# Minibinder design against a thioredoxin domain-containing protein

The target is a eukaryotic thioredoxin domain-containing protein.

Target sequence: MAVVDITSKDQFDALVKTTPYVALQAHATWCGPCKAISPFFSKHATSLAVPGVYTFARFDTDEVPDLAFELGIRSIPAFFFFEDGDKAENLAGANPAALKKLADGFGEKAKEKAGPAAAAEEKTEEGTAFTTTENF

Starting binder: DEEEREEAEELLEEMLELQFEYLDEGEDELVQEFFQYYIYWRDKAARGDVSLDELRRVIRRYREVLDRLRQ

All structures and outcomes here are computed rather than measured, with each change judged from a predicted model of the interface.

## Round 1: Arg42Leu/Leu55Ala

Binder Arg42, in helix 2, grazes target Gly32, Lys35 and Ala36, while Leu55 in helix 3 has no stable target contact. Arg42Leu/Leu55Ala is predicted to render the binder far less potent, so the starting design remains the parent.

No reliable binding mode emerges. Shrinking Leu55 might loosen the binder's own fold, but this pair alone can't tell us which replacement is responsible.

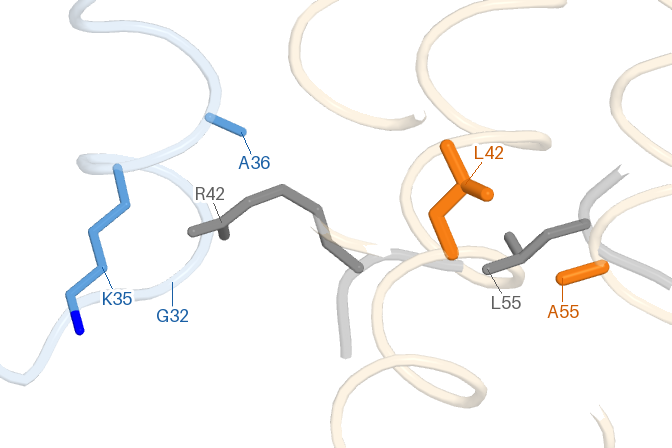
Arg42Leu/Leu55Ala overlaid on the parent's pose near target Gly32, Lys35 and Ala36, with old side chains gray, new ones orange and target residues blue. Each close-up shows one of several predicted models, with close polar atoms joined by dashes; the text counts only contacts that most of the models share.

## Round 2: Phe20Ile/Arg42Ala

Binder Phe20, in helix 1, rests against target Pro39, Phe40 and Lys43, and Arg42 brushes Gly32, Lys35 and Ala36. Phe20Ile/Arg42Ala is worth a look, because it severely impairs predicted binding. The parent stays.

The model can't place this variant with confidence. Isoleucine is hydrophobic but lacks phenylalanine's broad, flat face, which may matter here, although trimming Arg42 could also contribute.

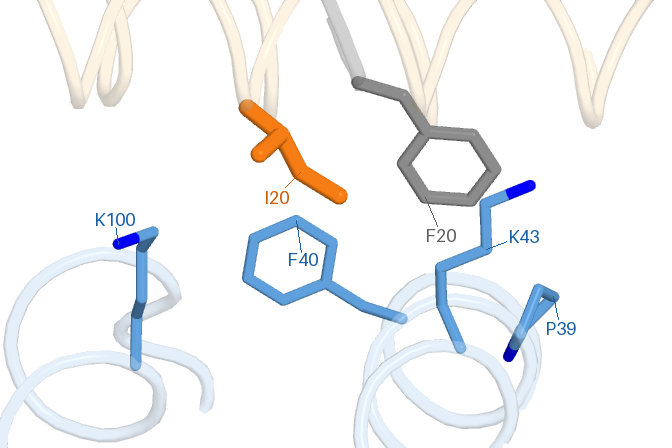
Phe20Ile beside target Pro39, Phe40, Lys43 and Lys100.

## Round 3: Leu23Glu/Asp24Tyr

In binder helix 1, Leu23 sits against target Phe40, Pro96 and Lys100, and Asp24 just reaches Lys43. Carrying Leu23Glu/Asp24Tyr, the binder is expected to bind much worse than the parent, and the pair is dropped.

Its docking is uncertain. Burying a carboxylate against phenylalanine and proline is probably costly, even with a lysine nearby, and the tyrosine removes a negative charge near target Lys43.

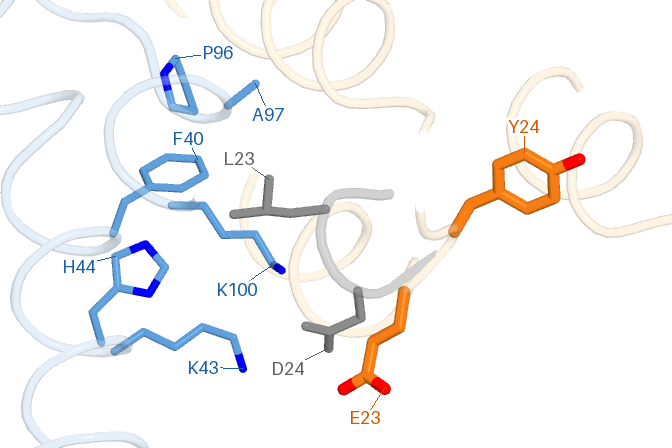
Leu23Glu/Asp24Tyr overlaid on the parent's pose, with target Phe40, Lys43, His44, Pro96, Ala97 and Lys100.

## Round 4: Leu18Ile/Arg42Leu

Binder Leu18, in helix 1, makes no lasting contact with the target, and Arg42 skims Gly32, Lys35 and Ala36. According to the prediction, the Leu18Ile/Arg42Leu variant binds better than the parent, and it becomes the new parent.

Leu42 now packs against target Ala36, while Ile18 stays out of contact. Leucine plausibly suits that small methyl group and removes a positive charge near target Lys35, though Ile18 may help indirectly. Since round 1 also contains Arg42Leu, suspicion there shifts toward Leu55Ala.

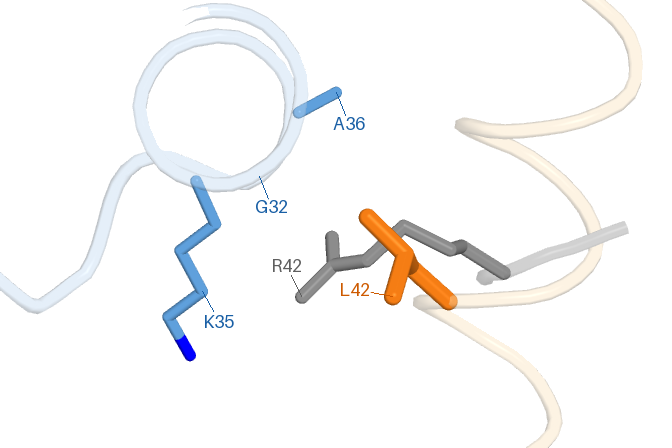
Arg42Leu beside target Gly32, Lys35 and Ala36.

## Round 5: Leu23Trp/Asp28Asn

Binder Leu23 contacts target Phe40, Pro96 and Lys100, and Asp28 in helix 2 lies against Ala97. If you make Leu23Trp/Asp28Asn, predicted binding goes down sharply, so the parent is kept.

Trp23 retains target Phe40 and Lys100 and reaches Lys43 and His44, but loses Pro96. Asn28 lets go of Ala97. The indole may be too bulky for leucine's spot, and new neighbors apparently don't compensate for losing the Pro96–Ala97 edge.

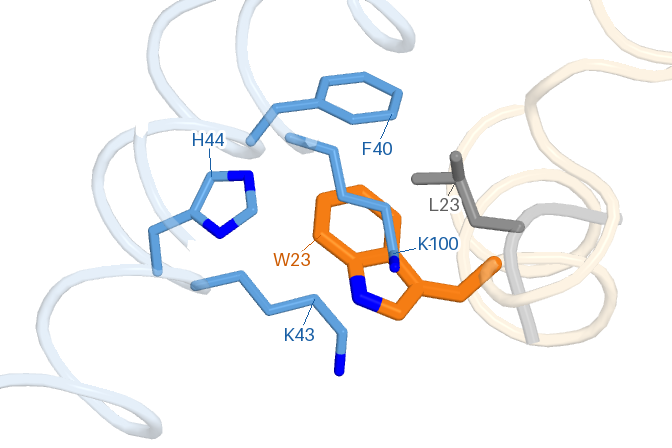
Leu23Trp with the parent overlaid on the variant's pose, near target Phe40, Lys43, His44 and Lys100.

## Round 6: Leu23Ala/Tyr38Phe

Binder Leu23 spans target Phe40, Pro96 and Lys100, while Tyr38 in helix 2 covers Ala36. The Leu23Ala/Tyr38Phe variant will presumably show much weaker binding than the parent, and it is set aside.

The model finds no convincing arrangement. Phe38 keeps the ring and only sheds a hydroxyl, so a gap left by Ala23 is the likelier cause. Together with the glutamate and tryptophan variants, this suggests position 23 wants a medium-sized hydrophobe.

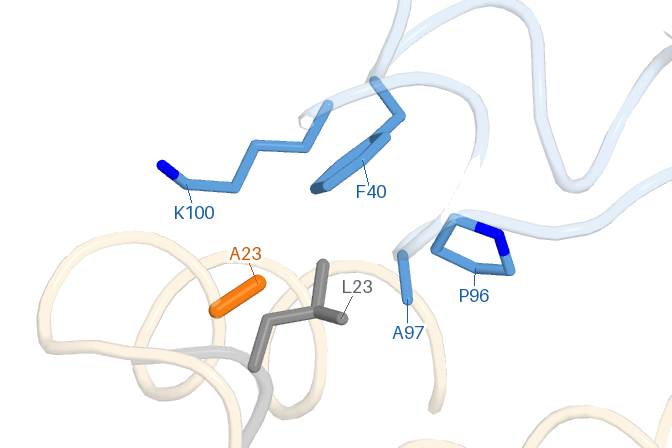
Leu23Ala beside target Phe40, Pro96, Ala97 and Lys100.

## Round 7: Phe20Met/Leu55Ala

Binder Phe20 leans on target Pro39, Phe40 and Lys43, whereas Leu55 has no regular partner on the target. Phe20Met/Leu55Ala renders the binder far less potent in the prediction, and the parent is unchanged.

There is no dependable pose to inspect. Flexible methionine may be a poor substitute for a rigid ring, but Leu55Ala is already suspect, so this is weak evidence about position 20.

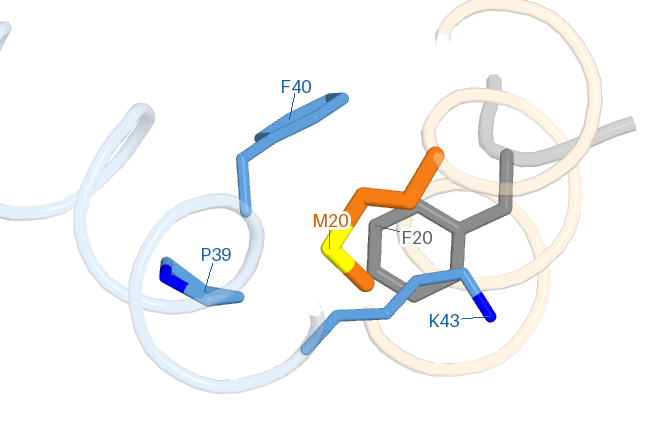
Phe20Met overlaid on the parent's pose, with target Pro39, Phe40 and Lys43.

## Round 8: Gln19Phe/Phe20Gln

This swaps two neighbors in binder helix 1: Gln19 touches target Phe40, and Phe20 touches Pro39, Phe40 and Lys43. Gln19Phe/Phe20Gln deserves a look, because the model has it greatly weakening binding. It isn't carried forward.

The complex is not confidently predicted. Moving one residue along a helix turns a side chain by about 100 degrees, so Phe19 probably can't fill the vacated space, which is left to a polar amide.

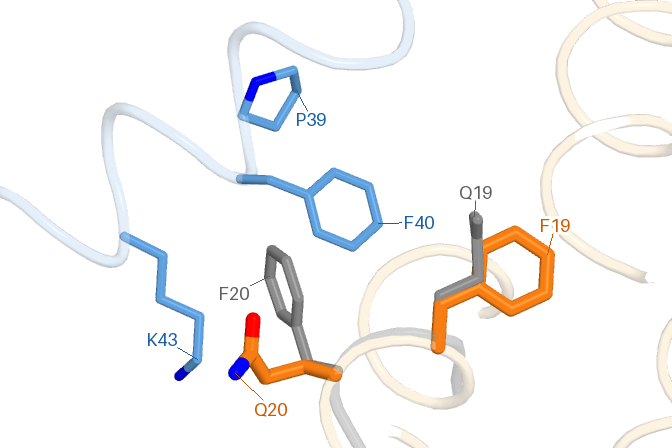
Gln19Phe/Phe20Gln overlaid on the parent's pose, with target Pro39, Phe40 and Lys43.

## Round 9: Gln19Met/Tyr22Phe

Binder Gln19 lies against target Phe40, and Tyr22, also in helix 1, has no consistent target contact. Carrying Gln19Met/Tyr22Phe, the binder is predicted to bind better than the parent and takes its place.

Met19 keeps the Phe40 contact, and Phe22 adds none. Methionine offers glutamine's unbranched reach with a nonpolar, polarizable end, which should suit an aromatic ring. Phe22 could also contribute through the binder's own packing.

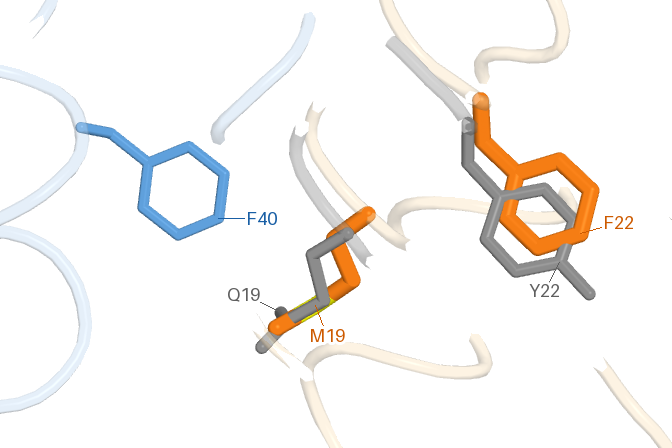
Gln19Met/Tyr22Phe, with target Phe40.

## Round 10: Val58Ile/Arg63Gln

Val58 and Arg63 both sit in binder helix 3, and neither holds a contact with the target. According to the prediction, the Val58Ile/Arg63Gln variant binds better than the parent, so both replacements are kept.

Neither new residue engages the target, so the contacts don't explain the gain. A better-packed helical bundle is one possibility.

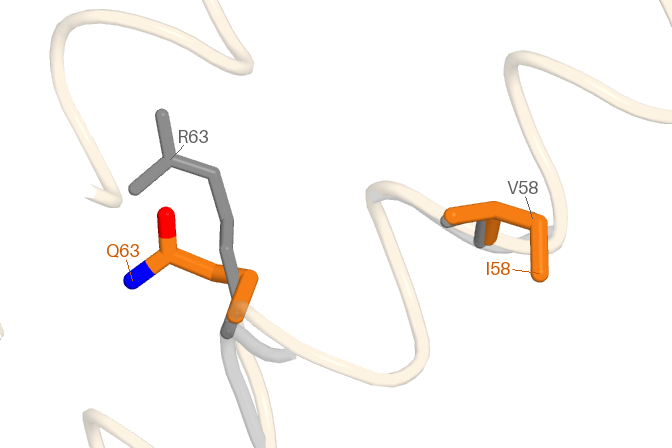
Val58Ile/Arg63Gln, with no target residue close enough to draw.

## Round 11: Phe20Ser/Phe35Asn/Leu42Phe

In this parent, binder Phe20 contacts target Phe40 and Lys43, and Leu42 contacts Lys35 and Ala36. Binder Phe35, in helix 2, nestles among target Ala36, Ile37, Phe40, Ala94 and Pro96. If you make Phe20Ser/Phe35Asn/Leu42Phe, computed binding falls steeply, and the parent stands.

No trustworthy pose results. Exchanging both rings for small polar groups probably strips out the hydrophobic center of the interface, which leaves little to conclude about Phe42.

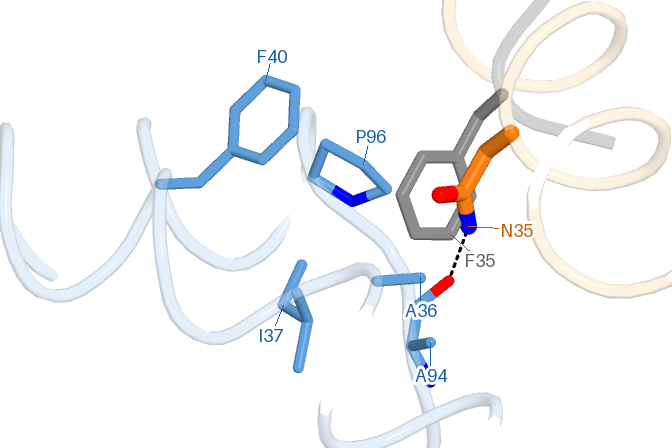
Phe35Asn among target Ala36, Ile37, Phe40, Ala94 and Pro96.

## Round 12: Leu16His/Phe35Met

Binder Leu16, in helix 1, covers target Pro39 and Phe40, while binder Phe35 meets Ala36, Ile37, Phe40, Ala94 and Pro96. The Leu16His/Phe35Met variant is expected to show far weaker binding than the parent and is discarded.

His16 keeps target Pro39 and hydrogen-bonds to the Ala36 backbone, but loses Phe40. Met35 retains its neighbors except Ala94. Elsewhere, binder Ile39 picks up target Pro33, and Leu42 slips off Ala36. The new hydrogen bond and contact seem not to repay the lost nonpolar packing.

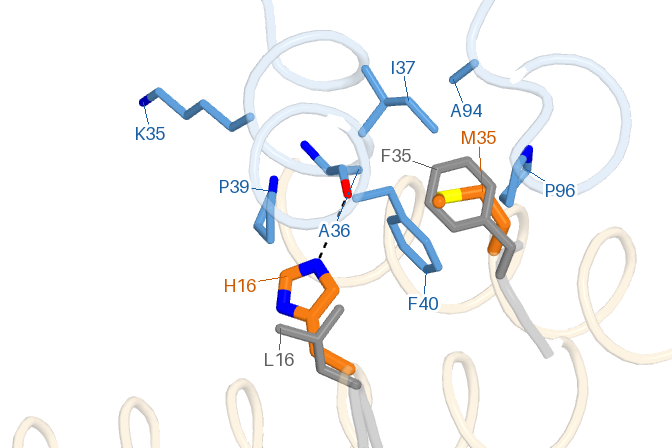
Leu16His/Phe35Met with target Lys35, Ala36, Ile37, Pro39, Phe40, Ala94 and Pro96.

## Round 13: Gln32Ile/Leu42Met

Binder Gln32, in helix 2, lightly touches target Ala94, Asn95, Pro96 and Ala97, and Leu42 rests on Lys35 and Ala36. Gln32Ile/Leu42Met is predicted to render the binder less potent, so the parent is retained.

Met42 keeps leucine's partners, but Ile32 only brushes target Asn95, and binder Leu23 loses Pro96. The shorter, branched isoleucine may unsettle this edge of the site, although a cost from the more flexible Met42 can't be excluded.

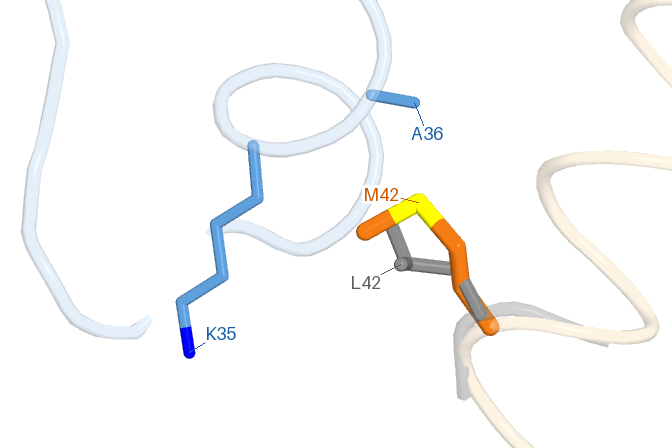
Leu42Met beside target Lys35 and Ala36.

## Round 14: Leu16Ile/Met19Ile

Binder Leu16 contacts target Pro39 and Phe40, and Met19 also contacts Phe40. Leu16Ile/Met19Ile is worth a look, because it lowers modelled binding by a wide margin. The parent stays.

Both isoleucines keep the same partners, so the contacts alone don't account for the drop. Isoleucine branches next to the backbone, which restricts its orientations and makes it less helix-friendly than leucine or methionine. Shape may therefore matter as much as hydrophobicity here.

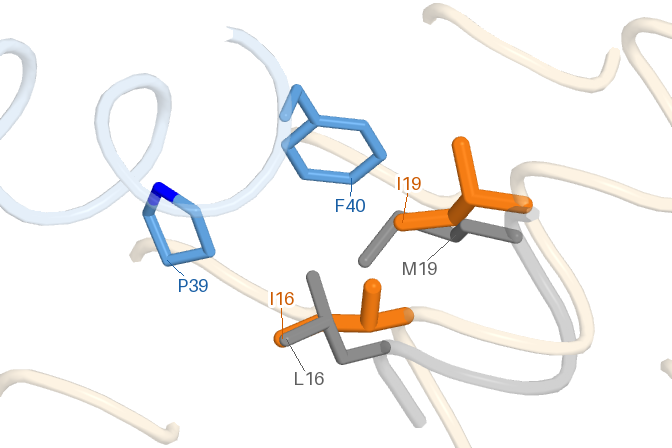
Leu16Ile/Met19Ile beside target Pro39 and Phe40.

## Round 15: Asp1Gly/Ala46Asp/Arg70Leu

Binder Asp1 is at the N-terminus, Ala46 in helix 2 and Arg70 in helix 3, and none has a persistent target contact. Carrying Asp1Gly/Ala46Asp/Arg70Leu, the binder is computed to bind better than the parent and succeeds it.

Asp46 forms a salt bridge with target Lys35, while Gly1 and Leu70 remain out of contact. A charge pair at the rim of the hydrophobic patch is the most direct explanation, though Asp46 isn't tested alone.

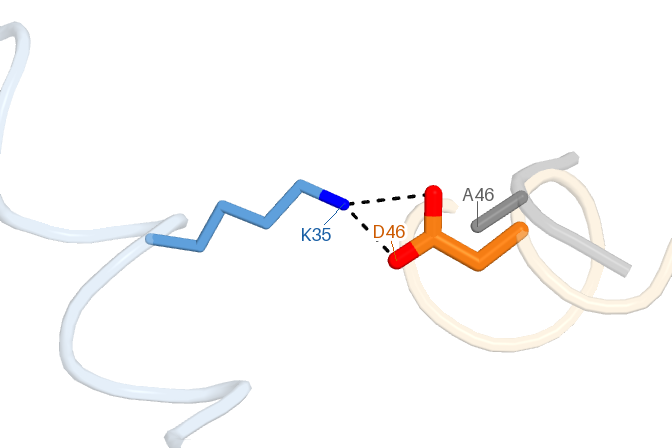
Ala46Asp beside target Lys35.

## Round 16: Tyr40Arg/Asp43Ser

Binder Tyr40 and Asp43 lie in helix 2, with no sustained contact to the target. According to the prediction, the Tyr40Arg/Asp43Ser variant binds worse than the parent and is not adopted.

The new side chains don't engage the target either, so any effect is presumably indirect. Both replacements make the binder more positive, which might disfavor a site bordered by lysines.

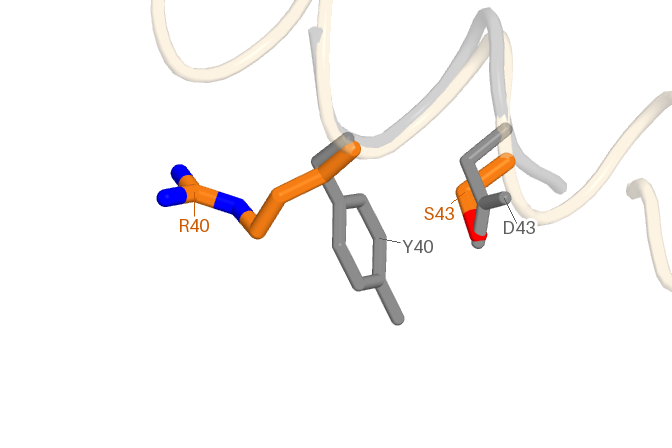
Tyr40Arg/Asp43Ser, with no target residue near enough to show.

## The resulting design

The best design overall comes from round 15 and carries Asp1Gly/Leu18Ile/Gln19Met/Tyr22Phe/Arg42Leu/Ala46Asp/Val58Ile/Arg63Gln/Arg70Leu. It is predicted to bind far better than the starting binder, with a confidently modelled interface.

Final binder: GEEEREEAEELLEEMLEIMFEFLDEGEDELVQEFFQYYIYWLDKADRGDVSLDELRRIIRRYQEVLDRLLQ

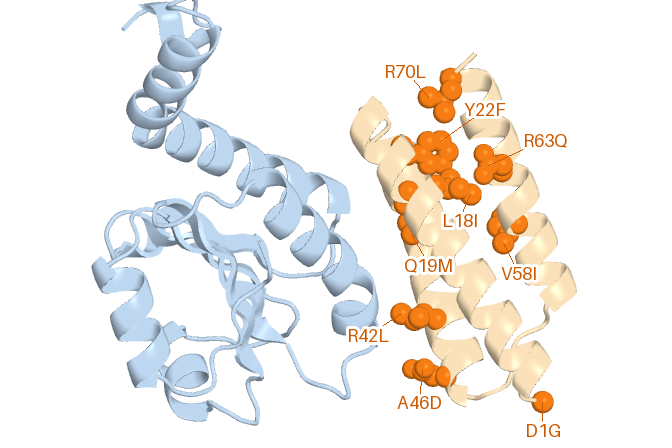
The final complex, with the target pale blue, the binder pale orange and side chains that differ from the start as orange spheres.

## What this target wants from a binder

The predictions favor close hydrophobic packing around target Phe40. Binder helix 1 supplies Leu16 against Pro39 and Phe40, unbranched Met19 against Phe40, aromatic Phe20 across Pro39, Phe40 and Lys43, and medium-sized Leu23 reaching from Phe40 to Pro96, Ala97 and Lys100. From helix 2, binder Phe35 provides a ring among target Ala36, Ile37, Phe40, Ala94 and Pro96.

At one edge, the favored design puts binder Tyr38 and Leu42 over target Ala36, with acidic Asp46 paired to target Lys35. At the other, binder Val31 meets target Pro96 and Asp28 meets Ala97.

The predictions disfavor variants that remove the rings at binder positions 20 or 35, make position 23 tiny, bulky or charged, or put isoleucine at both 16 and 19. Be wary, too, of shrinking Leu55 or changing Tyr40 and Asp43 together, even though they lie outside the contact surface. Every round changes several residues at once, so these preferences for individual positions remain inferences.